Nanobody substitutions against an Actinomadura anti-sigma factor antagonist

The surface this nanobody covers on the Actinomadura anti-sigma factor antagonist takes in the end of a helix, neighbouring loops and strands, and part of the C-terminal tail. It is rich in alanine and glycine, with charged residues along one side. Every structure here, and every gain, loss or tie in binding, is a computational estimate rather than a measurement.

The target sequence is: MTSADRPAPPTGLSRERRPGATVVALRGELDMATAPALREALRIALRDPGALVVIDLADVTFCDASGLALLVGTRRRTEREGAAVVLAAPRPHLARLLEISGLDRYFSVHRTVEAAGLAGPGGGSAAA

The starting nanobody is: EVQLVESGGGLVQAGGSLRLSCVASGITVEDSPLAWYRQPPGNERDWVATINRVATRYADSVKGRFTVSRDNAKNTLYLQMNSLEPEDTATYYCWDILLKIWGQGTLVTVSS

Structure prediction before any mutation:
Amino acid sequence: MTSADRPAPPTGLSRERRPGATVVALRGELDMATAPALREALRIALRDPGALVVIDLADVTFCDASGLALLVGTRRRTEREGAAVVLAAPRPHLARLLEISGLDRYFSVHRTVEAAGLAGPGGGSAAA
Amino acid sequence: EVQLVESGGGLVQAGGSLRLSCVASGITVEDSPLAWYRQPPGNERDWVATINRVATRYADSVKGRFTVSRDNAKNTLYLQMNSLEPEDTATYYCWDILLKIWGQGTLVTVSS
């Protein structure tokens, strides 16, 4: 039995505080069934987010239009509070979905959480 | 090329004030989410404040004492620091959050 044959990991999130940033790792499926609970969980997790929220997508196994709307709404709410939102580590299928939907230009998307977070002082430009 | 250049640091006695400047080129401060961070000697960088198009946010340790503002005509971000304490001693950096670009920093030393 491969990991592709097992049930998807339970949908949920976990949060890690960093200096001036919050990393939220989403996991499982982002869809119409899961989006309401995830929206509330994100609202709670992103209280007082610092300067930057990194949404870690490495464990997101499925995402449809409801999942994309969840990400857009999260960005809008967080930016109203003065913080920025970036996406990290989408799997290939989600990265393609972001591209097809045009959201790869709306979001700043990074290959890893480390690339999405803080760089050292005097660092160069991030790739566009 | 995008650059951020901080200035205005120096030595000040506790209770004093300083205004730091961050002059930007290659971006527009009005449109960019920007932040101030500081790095105390021997310690990790701490977040100080963030400004975007709609809001500002401050770390609890500086609320009521520090104010972020910008001058769009000069393409400059400011940090007004009042009621300075020795614990505010640090190198202060401005940061373009989305481009991941930091300035080289300006040193603030607060003596007791």
């Amino acid at each position: 039995m491969t990991s592709a044959d097992r049930p998807a990991p339970p949908t949920g999130l976990s949060r890690e505080r960093r200096p001036g940033a919050t990393v939220v790792a989403l996991r499982g499926e982002l869809d119409m069934a899961t989006a309401p609970a995830l929206r509330e969980a994100l609202r709670i997790a992103l209280r007082d987010p610092g300067a930057l929220v990194v949404i870690d997508l490495a464990d997101v196994t499925f995402c449809d239009a409801s999942g994309l709307a969840l990400l857009v709404g999260t960005r809008r709410r967080t930016e109203r509070e003065g913080a920025a939102v970036v996406l990290a580590a989408p799997r290939p299928h989600l990265a393609r979905l972001l591209e097809i939907s045009g959201l790869d230009r709306y979001f700043s998307v990074h290959r890893t959480v480390e690339a999405a977070g803080l760089a050292g002082p005097g660092g160069g430009s991030a790739a566009a | 090329e995008v650059q951020l250049v901080e200035s205005g640091g120096g030595l000040v006695q506790a209770g004093g004030s300083l205004r730091l400047s961050c002059v930007a080129s290659g971006i527009t401060v009005e449109d960019s989410p920007l932040a101030w961070y500081r790095q105390p000697p021997g310690n990790e960088r701490d977040w100080v404040a963030t400004i975007n198009r709609v809001a500002t946010r401050y770390a609890d340790s500086v609320k009521g004492r520090f104010t972020v503002s910008r001058d769009n005509a000069k393409n400059t971000l400011y940090l007004q620091m009042n009621s300075l304490e020795p614990e505010d001693t640090a190198t202060y950096y401005c940061w373009d959050i989305l481009l991941k670009i930091w300035g080289q920093g300006t040193l603030v030393t607060v003596s007791s």

Numbering runs sequentially along each chain and follows no antibody scheme. Substitutions are always in the binder, and each mutant is compared with the parent sequence, meaning the best design so far.

The mutant with A35->S in CDR1 and I97->V in CDR3 has a lower predicted affinity than the parent sequence. Binder A35 only grazes target A51, whereas I97 rests against target A51, L52 and A84. The mutant yields no reliable pose, so the cost cannot be traced to either the added hydroxyl or the shorter side chain.

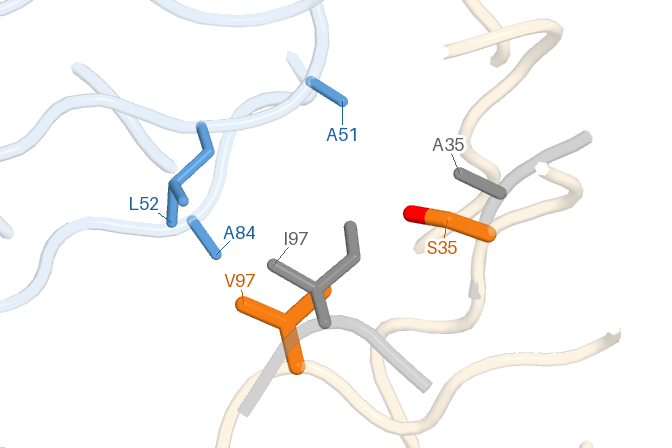
I97->V and A35->S near target A51, L52 and A84, with old side chains gray, new ones orange and target residues blue. Dashes in these pictures mark polar contacts in a single prediction; a bond that most other predictions lack is treated as absent in the text.

L99->Q with K100->Y, both in CDR3, is expected to make an inferior binder. L99 has no persistent contact, but K100 lies against target A116 and hydrogen-bonds to its backbone. Losing the lysine's amino group may matter, though the mutant cannot be placed with confidence and either change could be responsible.

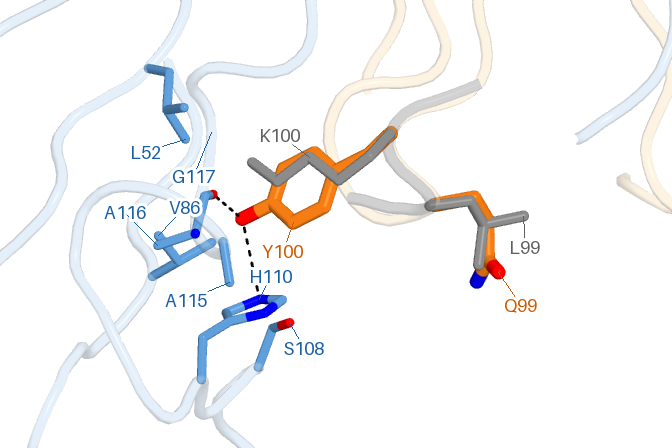
K100->Y and L99->Q, with target S108, H110 and A115 to G117.

L98->N, modeled alone, appears to impair binding. This CDR3 leucine merely brushes target V86 and S108, and the mutant has no dependable pose, so contacts explain little. Perhaps a polar amide suits this largely nonpolar spot poorly, or alters the loop.

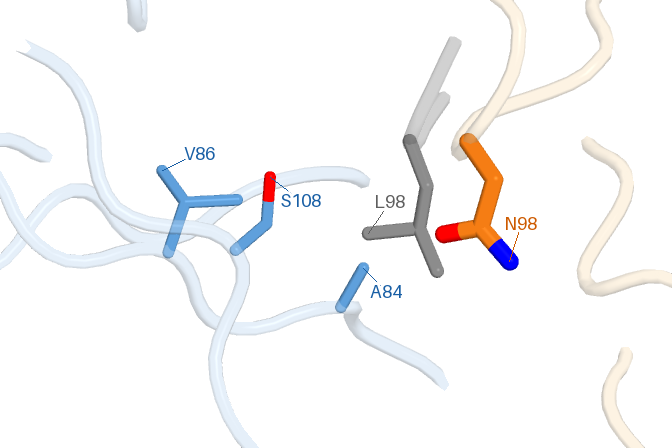
L98->N beside target A84, V86 and S108.

For R57->Y in CDR2, the computed affinity falls below that of the parent sequence. The arginine forms a salt bridge with target D48, hydrogen-bonds to the backbone of target E81 and lies along E81 and G82. The mutant's placement is uncertain, but a neutral ring cannot supply that charge pairing.

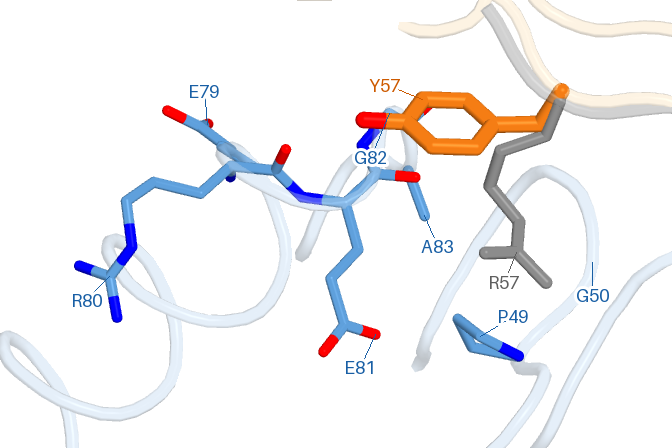
R57->Y laid onto the parent's pose, near target P49, G50 and E79 to A83.

Pairing A55->S in CDR2 with K100->N is predicted to give a poorer binder. A55 only skims target R80 to G82, while asparagine has neither the reach nor the charge that K100 brings to target A116. No convincing complex emerges to separate the two effects.

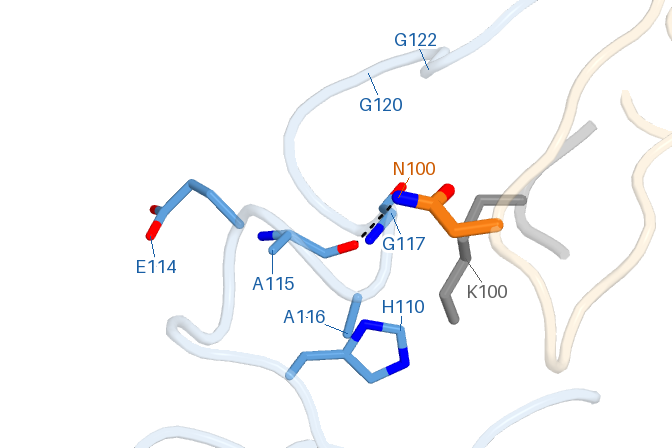
K100->N, with target H110 and E114 to G117.

Modeling R57->S suggests that it weakens binding, again without a trustworthy pose. A small hydroxyl side chain and a large aromatic one fare alike, which points to the loss of arginine's charge and reach toward target D48 as the likely cause.

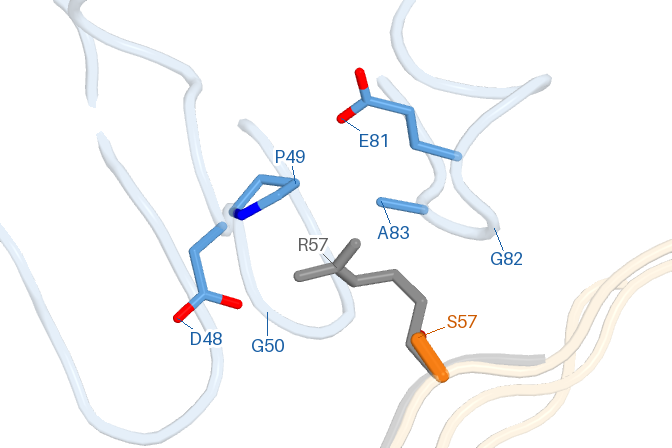
R57->S laid onto the parent's pose, near target D48, G50 and E81.

The P33->H mutant, altered in CDR1, has a much higher predicted affinity. Proline makes no lasting contact, whereas histidine hydrogen-bonds to target E79 and sits against E79 and A84. The ring plausibly helps by giving the carboxylate a partner while covering a small nonpolar patch. Elsewhere, binder A55, R57 and W95 gain packing, while binder Y37 leaves target G20 and I97 leaves target A84. This mutant becomes the parent sequence.

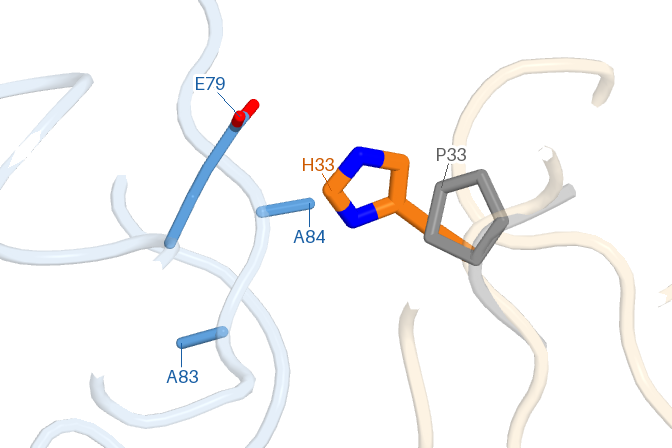
P33->H beside target E79, A83 and A84.

I97->F with K100->A is expected to make a far inferior binder, and no reliable pose is found. Phenylalanine may be too bulky where isoleucine meets target A51 and L52. Alanine, meanwhile, cannot make the lysine's hydrogen bonds, which now reach the backbone of target A116 and G117.

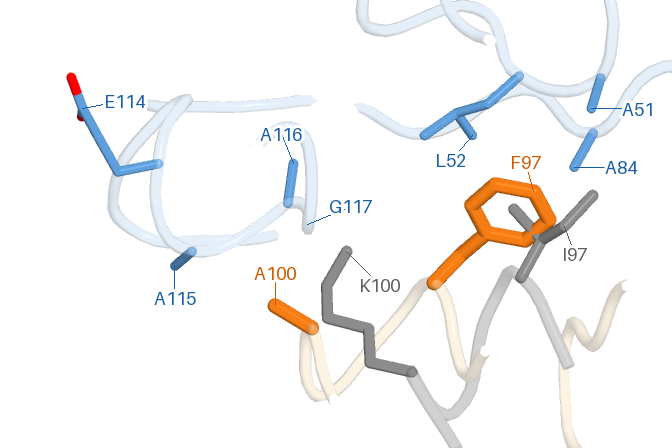
I97->F and K100->A, with target A51, L52, A116 and G117.

Modeled together, I97->V and K100->R appear to leave binding about unchanged. Valine keeps target L52 but gives up A51, and arginine bonds to the backbone of target A115 in place of A116 and G117. A long, positive hydrogen-bond donor seems an acceptable stand-in for lysine, at least in this pairing. The parent sequence stays.

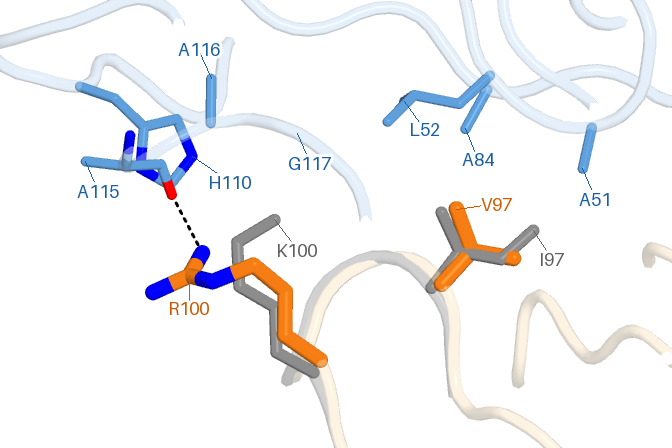
K100->R and I97->V, with target A51, L52 and A115 to G117.

With A55->G and L98->E, the computed affinity drops sharply, and the complex is poorly defined. Glycine removes the methyl group resting on target E81, and glutamate puts a charge where leucine skims target A84 and V86. Either could be costly.

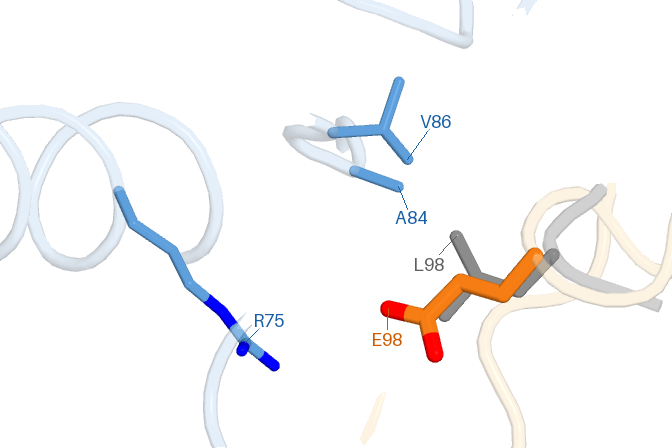
L98->E near target R75, A84 and V86.

V29->I in CDR1 with V54->Y in CDR2 is predicted to make a superior binder. Position 29 has no stable target contact before or after. At 54, valine touches only target R80, while tyrosine spreads over E79 and R80, presumably using its ring to cover the nonpolar stems of these charged residues. That is the more visible explanation, but the pair is not separated. Binder K100 adds a bond to the backbone of target A115, while binder Y37, R45 and W95 lose contacts with the tail. Both substitutions are carried forward.

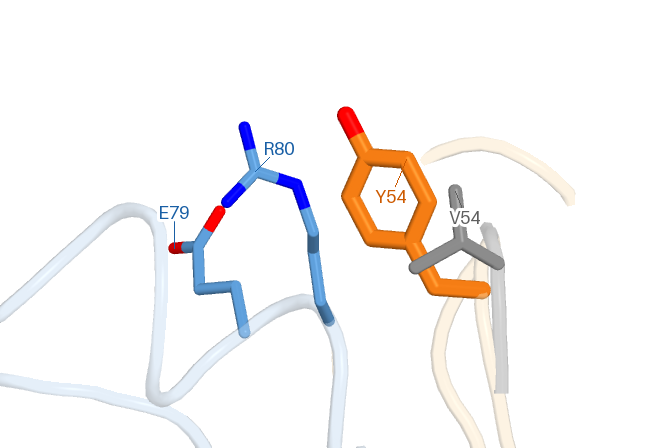
V54->Y beside target E79 and R80.

Modeling W95->T with I97->L in CDR3 suggests that they enhance binding. Threonine abandons the tryptophan's contact with target L118. Leucine keeps target A51, trades L52 for A84 and reaches L118, which binder Y37 also regains, while K100 loses its bond to target A115. Removing the large indole may let its neighbours settle around L118, so the credit belongs to the pair. Both enter the parent sequence.

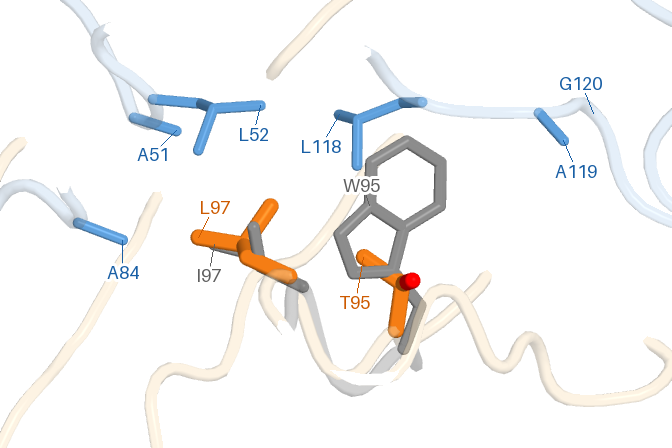
I97->L and W95->T, with target A51, L52, A84 and L118.

The Y54->F, R57->K mutant has a lower predicted affinity than the parent sequence. Phenylalanine still covers target E79 and R80, and lysine keeps the salt bridge to target D48. However, lysine lacks the arginine's hydrogen bond to the backbone of target G50 and its packing against D48, P49 and A83. Charge alone seems insufficient, although the missing tyrosine hydroxyl could also contribute.

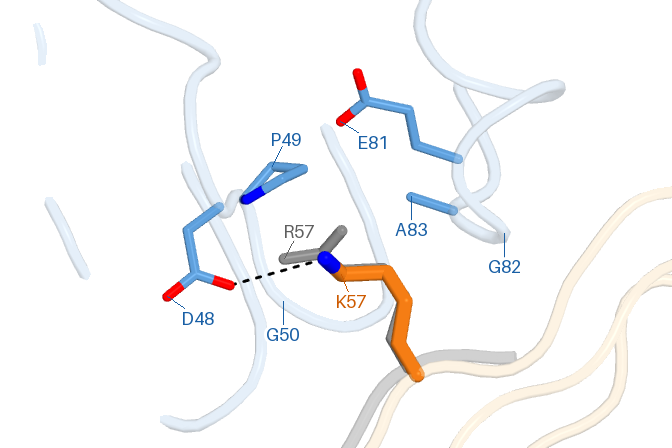
R57->K among target D48 to G50 and E81 to A83.

K100->D by itself is expected to make a far poorer binder. Aspartate still touches target G117, but the backbone hydrogen bonds to A116 and G117 vanish. A helix ends here, and its exposed carbonyl oxygens should welcome an ammonium group and repel a carboxylate.

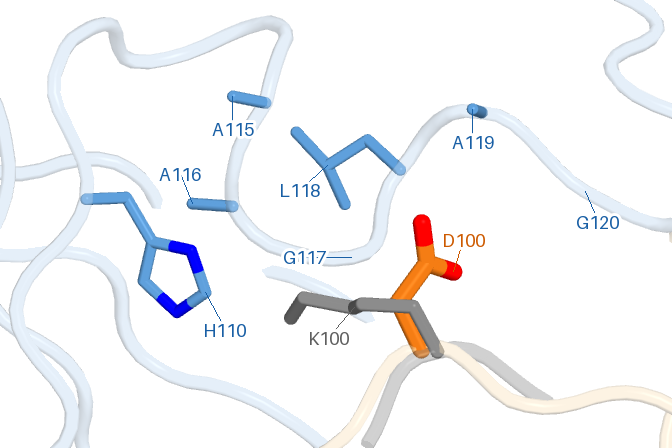
K100->D, with target H110 and A115 to G120.

Y54->L with R57->H appears in the model to impair binding. Leucine retains target E79 and R80. Histidine hydrogen-bonds to target D48 and touches D48 and G50, but it forms no salt bridge and misses E81 to A83, probably because it is short and mostly neutral. A new bond from binder T50 to the backbone of target G82 does not make up for the two changes.

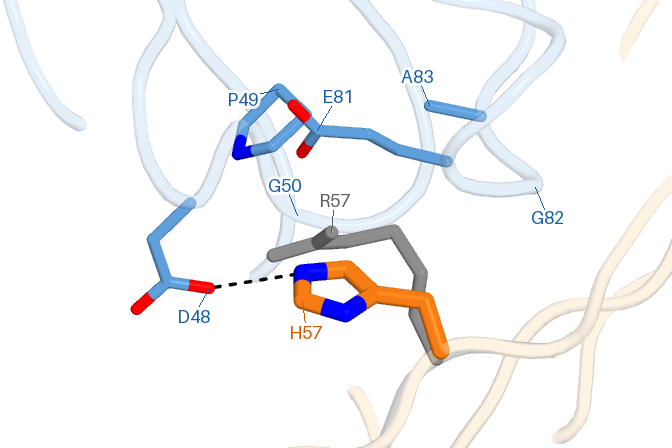
R57->H among target D48 to G50 and E81 to A83.

For L98->V with K100->V, the computed affinity is lower than the parent's. Position 98 remains at the fringe of the interface, while valine at 100 touches target G117 but has no side-chain donor for the backbone. Binder Y37 and L97 also slip off target L118, and R57 packs less closely at target D48, hinting at a wider shift.

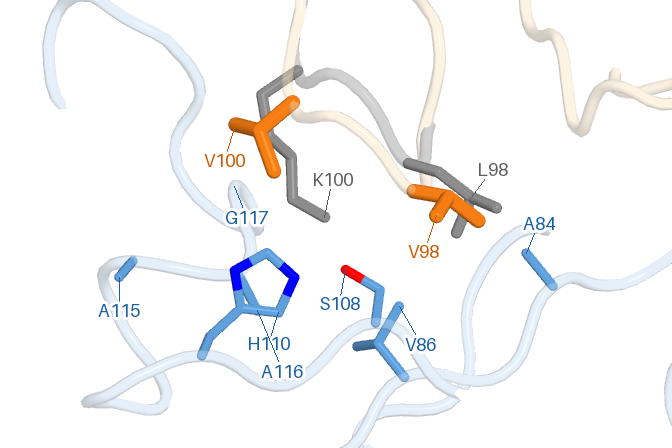
K100->V and L98->V, with target V86, S108, A116 and G117.

L97->F with K100->I is predicted to give a much inferior binder, with no credible pose. The ring may crowd the space that leucine fills between target A51, A84 and L118. But phenylalanine at 97 has only been seen alongside loss of the lysine, so its own effect is unknown.

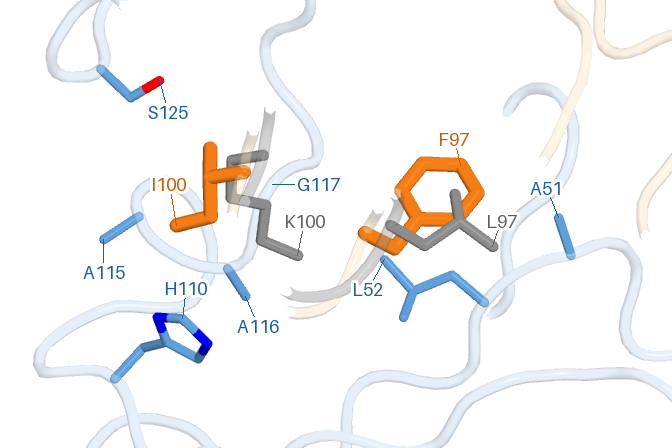
K100->I and L97->F, with target A51, L52, A116 and G117.

Modeling H33->F with K100->D suggests severely impaired binding, and the mutant cannot be reliably placed. Phenylalanine cannot form the histidine's hydrogen bond to target E79. Since aspartate at 100 carries a large predicted penalty alone, this says little about position 33.

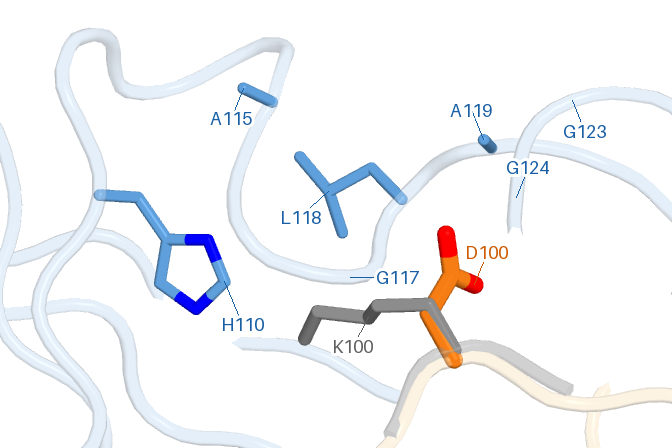
K100->D, with target H110, A115 and G117 to A119.

The L97->I, L98->W mutant has a far lower predicted affinity. Isoleucine keeps target A51 and L118 but exchanges A84 for L52. Tryptophan lies against target R75, F107 and S108, where leucine made only glancing contact, and binder R57 loses target A83. The contacts do not explain so large a drop, though the indole may strain the fit.

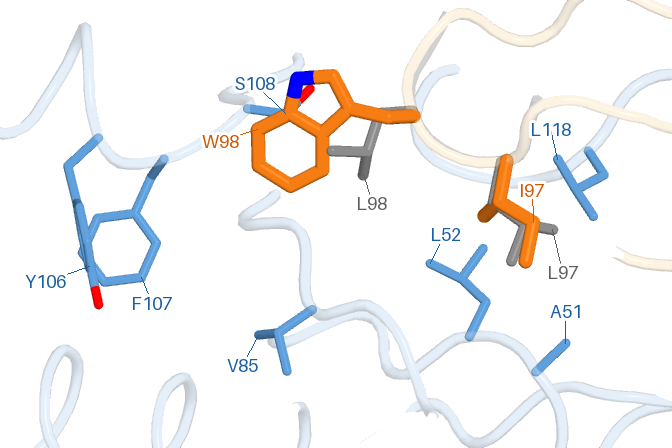
L98->W and L97->I, with target A51, L52, F107, S108 and L118.

The best design overall carries V29->I, P33->H, V54->Y, W95->T and I97->L. Its modeled interface is confident, and it is predicted to bind far better than the starting nanobody.

Its sequence is: EVQLVESGGGLVQAGGSLRLSCVASGITIEDSHLAWYRQPPGNERDWVATINRYATRYADSVKGRFTVSRDNAKNTLYLQMNSLEPEDTATYYCTDLLLKIWGQGTLVTVSS

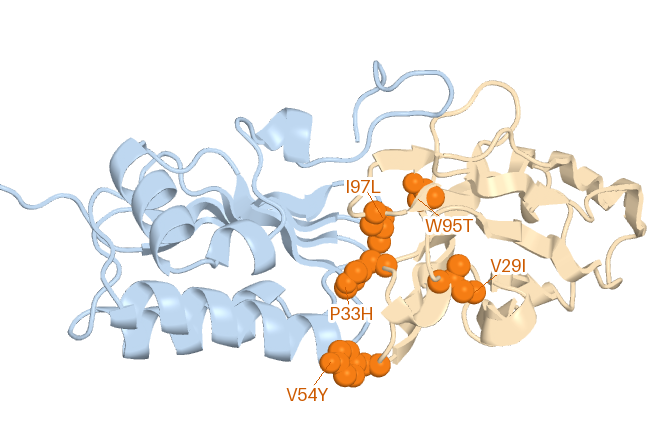
The final complex, with the target pale blue, the binder pale orange and side chains that differ from the start as orange spheres.

On the charged side of this target, the predictions favor histidine at binder 33 to hydrogen-bond with target E79, and arginine at 57 to pair with target D48 and span the adjoining loops. Tyrosine at 54, selected together with isoleucine at 29, covers target E79 and R80. In the nonpolar middle, they favor leucine at 97 against target A51, A84 and L118, accompanied by the small threonine at 95. Position 100 needs a long, positive donor for the target backbone around A115 to G117, either lysine or possibly arginine. Binder framework residues Y37, R45, W47, Y93 and W102 supply further packing but remain untested.

The predictions argue against replacing binder R57, even with lysine, and most clearly against aspartate at 100. They also favor keeping binder L98 despite its light contact, and suggest caution with uncharged residues at 100 and bulky rings at 97 or 98, though that evidence comes only from double substitutions.